Engineer: The surface this binder covers is a patch of loops and helices on a DUF59 domain-containing protein. The binder is a 77-residue helical minibinder.

Target sequence: MVSFSSPFGGDDGGGLFDEYDQFVPDHLPEPGPFLEAHRVLTDDEHAEFHTRTRDLFEERKVYDMTFNYNLARLNLDTRHPGAGYRYAEATDDSSVLRAEFTPTTPFCPQAHTLTIGSFRAWNGLSEEHEYDLVRVRTAPMHHQSESINEQLEELEEAYLETGSVQHQPDGDVGSNPMERAMQSEGPSRGNPDAPF

Starting binder: GYEELKRLLRRRRREVLRYADDPAIRRFLERQFDEFEKMLPSVEGSPEKMRLFREELERFARIWMRKLLEMRRRRQQ

Predicted complex (target, then binder):
Amino acid sequence: MVSFSSPFGGDDGGGLFDEYDQFVPDHLPEPGPFLEAHRVLTDDEHAEFHTRTRDLFEERKVYDMTFNYNLARLNLDTRHPGAGYRYAEATDDSSVLRAEFTPTTPFCPQAHTLTIGSFRAWNGLSEEHEYDLVRVRTAPMHHQSESINEQLEELEEAYLETGSVQHQPDGDVGSNPMERAMQSEGPSRGNPDAPF
Amino acid sequence: GYEELKRLLRRRRREVLRYADDPAIRRFLERQFDEFEKMLPSVEGSPEKMRLFREELERFARIWMRKLLEMRRRRQQ
């Protein structure tokens, strides 16, 4: 048997993700209050949109910066049950999708950055999916969900007023430093030689 | 206890930011530690939540310290 899933074995060495890279329907997060009164996407609809989301997130680099993975990889492996996005079409307007993010822990410090980035990716690439608006909220299990969701609501309101989300390069915010941070380590697992 | 966890968070924040020379990376890390600070009161009184919070914090700080030291080393080459 292959002893590992390290980079050598084609599997992640027992690390953060396996090499499954396919939709894991039993591992979807349960729909929370942002979705409960709406038409939650079923297995096939979820899988189709989530696979497209992986491509959009790759294009816009919606990545966990600490562990260096495309955020849409959640639900595409066997190790993260109940984490990732769940989706529902709004009952009063099927052109609006509601996306609820459940992070892997209730204390994820990146949840704000990741959900903002998710919103910008979906709505900034609206020609690449069927929805006019993707609304994004963090699930209530996260200890800062209310604060994060207030900021997401403000971002959503700004998007509706301008008619489009823009690629706003702020010079130093996105490209070079974050790309260096994303490139410094492979996916998953902390380096064992940190001084902590 | 809770006071020990609060001191640990502040210590890890100082240690990591000391090596964050790139301004964009520094701002990112400051935001992440601010998020930890905001969540800290919610774990008071729960040993289980405090343990999980500590694990998340220590893992975050360890990984970023390694990344920052590697970035500094590459600049010297």

Analyst: The binder's second and third helices lie over the target's Met65 to Phe67, Phe107 to Gln110, His143, Gln144, Pro177 and Met178. Every structure here, and every verdict on binding, is computed rather than measured.

Engineer: Does the F36L/K67L candidate hold the target as well as the starting design?

Analyst: No, its predicted hold is far weaker. Binder residue 36 still meets target Pro109, but Leu67 hardly reaches target Thr66, where lysine rested. Both side chains are smaller and may fill the interface less well. The start remains the running best.

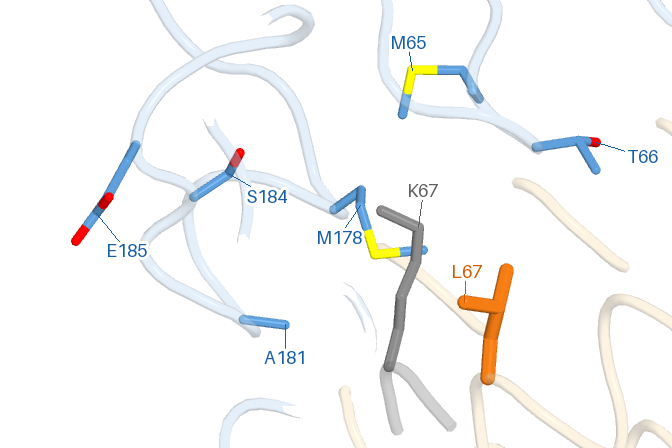
K67L near target Thr66 and Glu185, with the old side chain gray, the new one orange and target residues blue. Here and below, any dashes link polar atoms that lie close in one sampled model; the text follows the consensus of the predictions, so the two can differ.

Engineer: Up, down or flat: binding after I63L/R66K?

Analyst: Far down, as predicted. Leu63 keeps isoleucine's contacts with target Thr66 and Phe67, but the shorter Lys66 loses arginine's salt bridge to target Asp193. That may matter, as may the changed branching at 63.

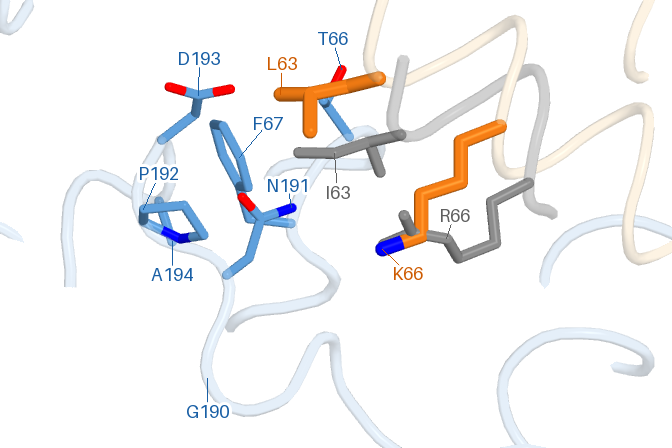
I63L and R66K beside target Thr66, Phe67 and Asp193.

Engineer: Is A24Y/F28M a better binder than the running best?

Analyst: No, it is predicted to be poorer. On the second helix, Tyr24 adds target Arg180 to its Pro177 contact, while Met28 keeps only Met65 of the ring's three target partners, losing Gln110 and Met178. The binder also shifts, which either edit could cause.

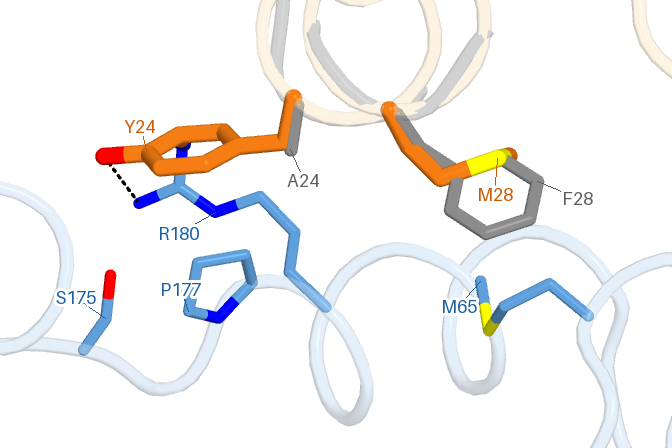
A24Y and F28M near target Met65, Pro177 and Arg180, with the old binder laid onto the new pose.

Engineer: Is the binder worse after D22E/L69V?

Analyst: No, modelled binding is about the same. Neither loop position 22 nor third-helix position 69 touches the target consistently, before or after. The edits are not kept.

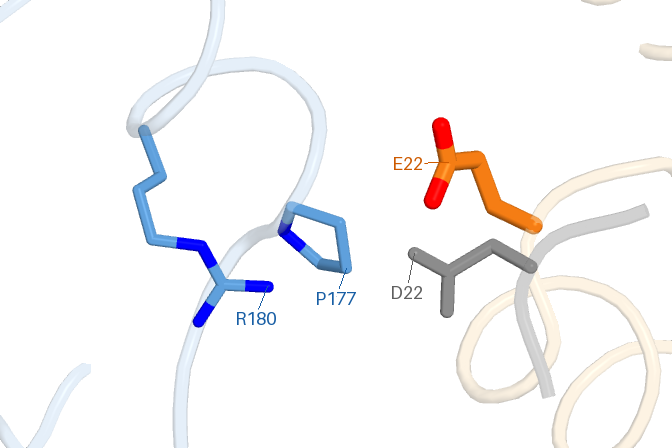
D22E with target Pro177 and Arg180.

Engineer: Does R27H/V43T hold on as well as before?

Analyst: Yes, about as well in the prediction. His27 grazes target Asp172, where arginine had no stable partner, and Thr43, shaped like valine, still lies against target Phe107. The binder moves and sheds some contacts with target His143, at no evident cost. The start stays in place.

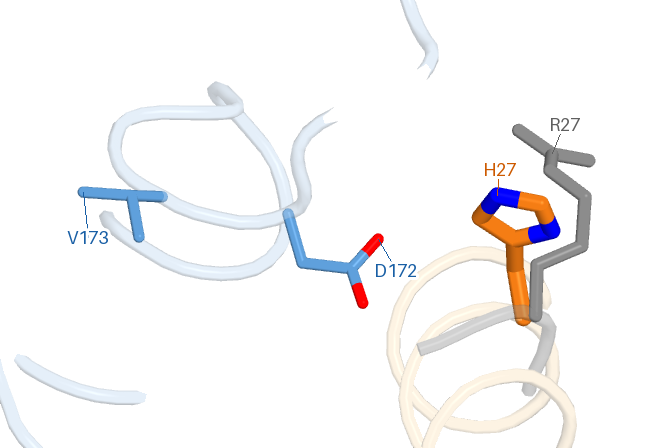
R27H near target Asp172 and Val173.

Engineer: Which way does binding go with K38T/R62W?

Analyst: Down, by the computation. Binder Lys38 lies against target Gln144 and hydrogen-bonds to it through the backbone, whereas Thr38 scarcely reaches it. Threonine also suits helices less well. Position 62 has no lasting target contact either way, so I suspect 38, without proof.

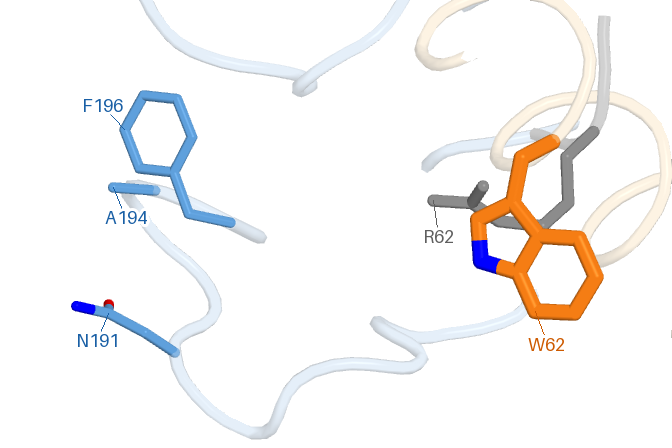
R62W near target Asn191, Ala194 and Phe196.

Engineer: Does F28V/K38T improve on the running best?

Analyst: No, it is predicted to be far poorer. Thr38 again nearly lets go of target Gln144, and the small Val28 retains only target Met65. The binder shifts, and its Trp64 leaves Met65. The steeper fall suggests that valine adds a cost of its own.

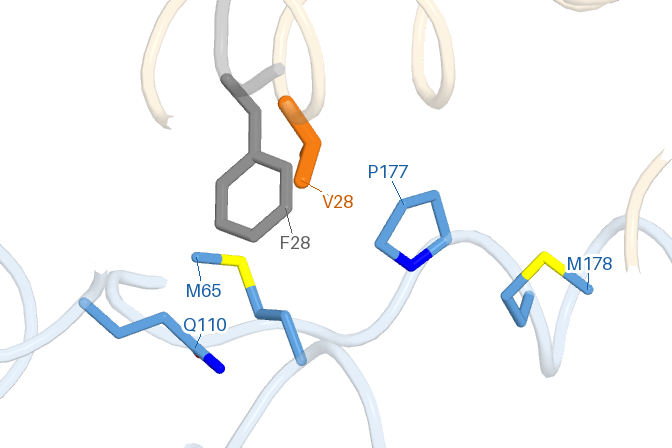
F28V among target Met65, Gln110, Pro177 and Met178.

Engineer: Does F28W/Q32M make a worse binder?

Analyst: No, it is predicted to bind better. Trp28 covers target Met65 and Gln110, though not Met178. Met32 stays against target Pro109 and Gln110, giving up glutamine's backbone hydrogen bond to the latter. A broader ring and a nonpolar neighbour plausibly suit this patch, and binder Glu35 and Arg74 gain hydrogen bonds to target His112 and Ser184. The pair shares the credit and enters the running best.

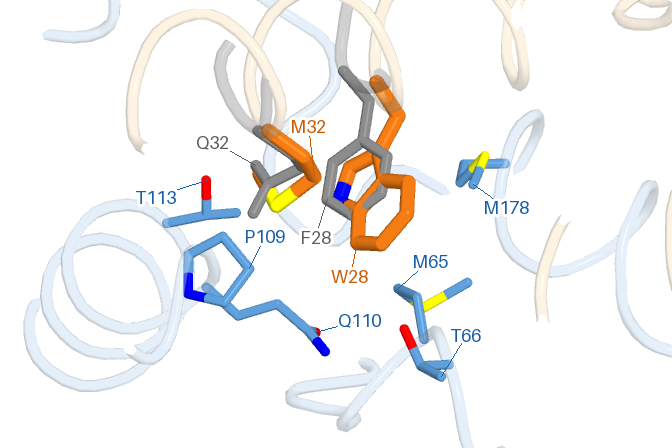
F28W and Q32M against target Met65, Pro109 and Gln110.

Engineer: Does K49N/F53K keep that hold?

Analyst: No, the modelled hold weakens. On the third helix, Asn49 only brushes target His143, where lysine lay. Lys53 still touches target Phe107 and hydrogen-bonds to its backbone, but that may be poor compensation for ring-to-ring contact. Both recently gained hydrogen bonds disappear too.

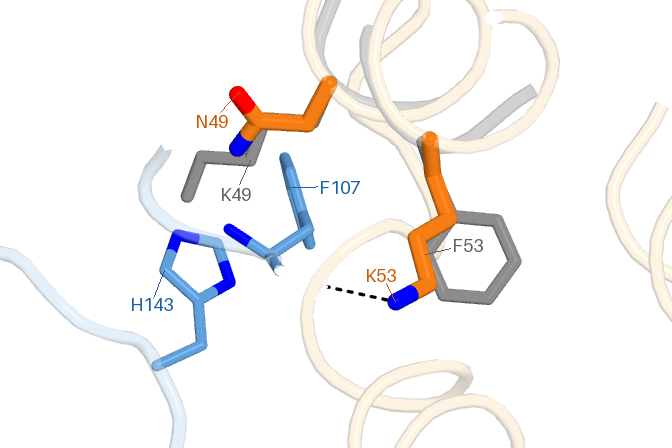
K49N and F53K beside target Phe107 and His143.

Engineer: Up, down or flat after W28F/L52E?

Analyst: Predicted down. Phe28 recovers target Met178, and Glu52 touches target Phe107 as leucine did, while binder Glu56 loses its hydrogen bond to target Thr105. These contacts don't settle which edit is responsible.

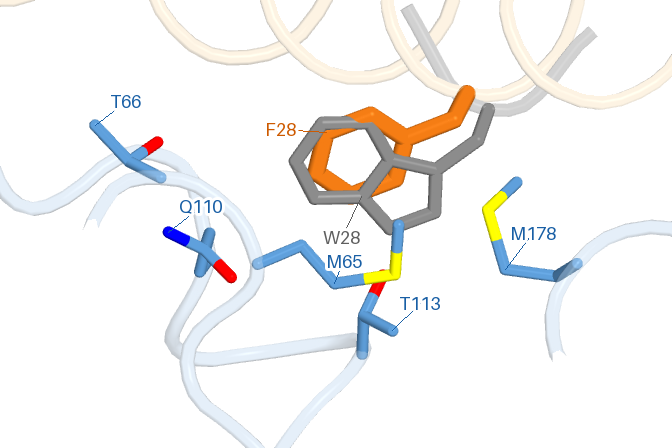
W28F among target Met65, Gln110 and Met178.

Engineer: Is R31I/E35D the better binder?

Analyst: No, it is computed to be poorer. Ile31 loses arginine's faint target contacts. Asp35, one carbon shorter than glutamate, keeps target Pro109 but drops the hydrogen bond to His112. The binder shifts, also breaking its Arg62 salt bridge to target Asp193, so the cost may be spread out.

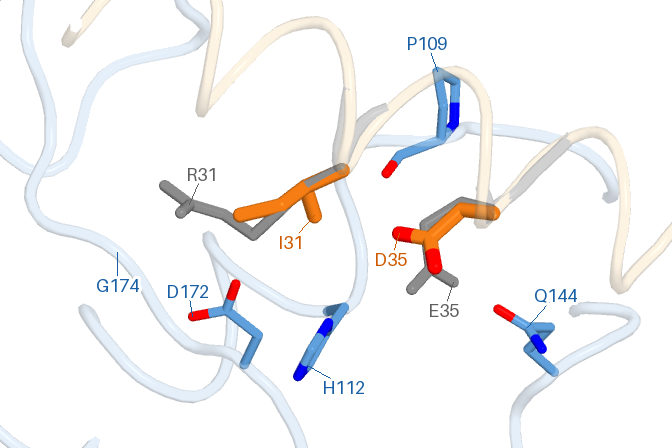
E35D and R31I near target Pro109, His112 and Asp172, with the old binder laid onto the new pose.

Engineer: Is binding worse after K49E/L52E?

Analyst: No, predicted binding improves, and both edits join the running best. Where lysine merely rested on target His143, Glu49 forms a hydrogen bond, a natural pairing of carboxylate and histidine. Glu52 stays on target Phe107. Because L52E also appeared in a weaker candidate, Glu49 is the likelier contributor, though it is never tested alone. The gain comes despite lost hydrogen bonds to target His112 and Thr105.

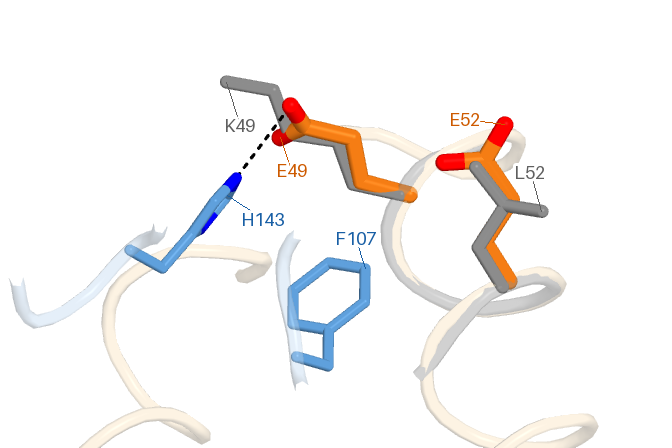
K49E and L52E beside target Phe107 and His143.

Engineer: Does A24E/E56F hold on as well?

Analyst: No, less well in the model. Glu24 still touches target Pro177. Phe56 keeps target Phe107 but trades Thr105 for Pro109, while binder Ser42 loses its hydrogen bond to target His143 and Val43 leaves Phe107. The ring may crowd this loop, although the new charge at 24 could contribute.

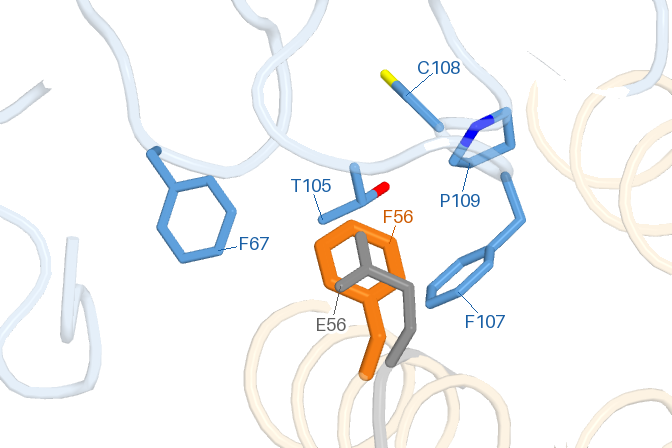
E56F near target Thr105, Phe107 and Pro109.

Engineer: Where does binding go with W28Q/F36Y?

Analyst: Flat, in the prediction. Gln28 keeps only target Met65, losing Gln110 and Met178, and Tyr36 meets target Pro109 as phenylalanine did. New contacts from binder Met39 to target His142 and Glu56 to Thr105 may compensate. A ring at 28 therefore seems dispensable in this combination, but the running best stands.

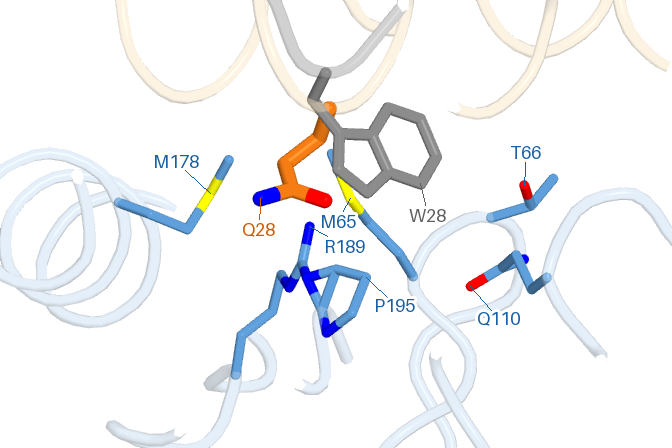
W28Q near target Met65, Gln110 and Met178.

Engineer: Does M39Y/F53E beat the running best?

Analyst: No, it is predicted to be far poorer, with no reliable bound arrangement to inspect. Binder Met39 spanned target Phe107, His143 and Gln144, and Phe53 lay against Phe107. A rigid tyrosine and a charged glutamate could each upset that packing.

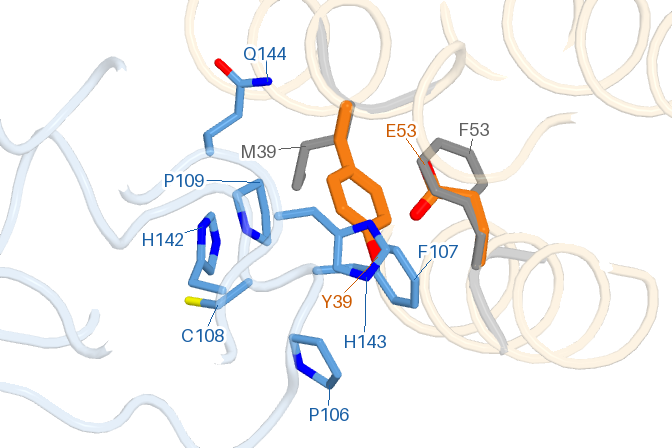
M39Y and F53E near target Phe107, His143 and Gln144, with the variant laid onto the earlier design's pose.

Engineer: Is the binder worse with E56Q/R66Y?

Analyst: No, expected binding is about the same, and neither edit is kept. Gln56 retains target Thr105 but leaves Phe107, and Tyr66 finds target Phe196. In this running best, binder Arg66 only grazes target Asn191, so there is no salt bridge for it to lose.

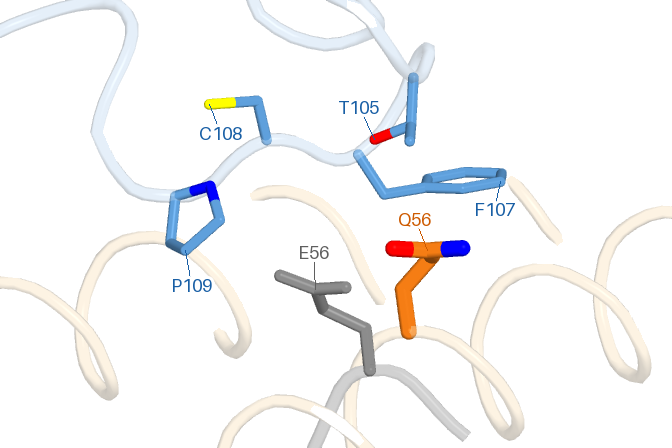
E56Q near target Thr105, Phe107 and Pro109.

Engineer: Which design comes out best overall?

Analyst: The one carrying F28W/Q32M/K49E/L52E, with a confidently modelled interface and far better predicted binding than the start.

Final binder: GYEELKRLLRRRRREVLRYADDPAIRRWLERMFDEFEKMLPSVEGSPEEMREFREELERFARIWMRKLLEMRRRRQQ

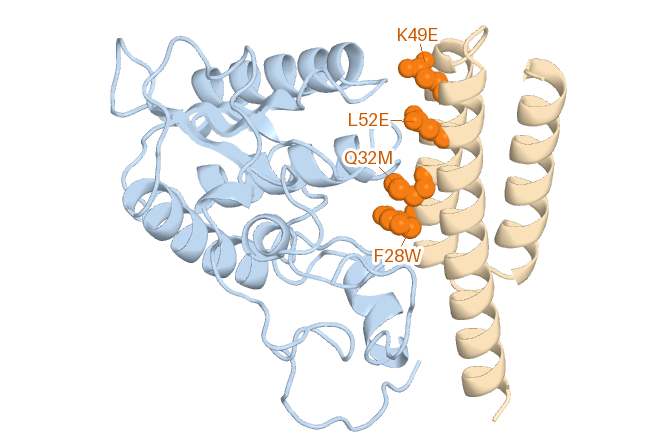
The whole final complex, with the target pale blue, the binder pale orange and side chains that differ from the start as orange spheres.

Engineer: What does this target want from a binder?

Analyst: The predictions favor nonpolar cover over the target's Phe107 and Pro109, from binder Met32, Phe36, Met39, Phe53 and Phe60. Binder Trp28, Ile63 and Trp64 cover the target's Met65 loop. Around these, they favor polar partners: binder Glu49 and Ser42 for target His143, Lys38 for Gln144, Arg62 for Asp193 and Lys67 for Glu185.

They disfavor candidates with a charge at binder position 53, threonine at 38, valine or methionine at 28, phenylalanine at 56, or shorter side chains at 35 and 67. Since the edits come in pairs, each warning about a single position remains an inference.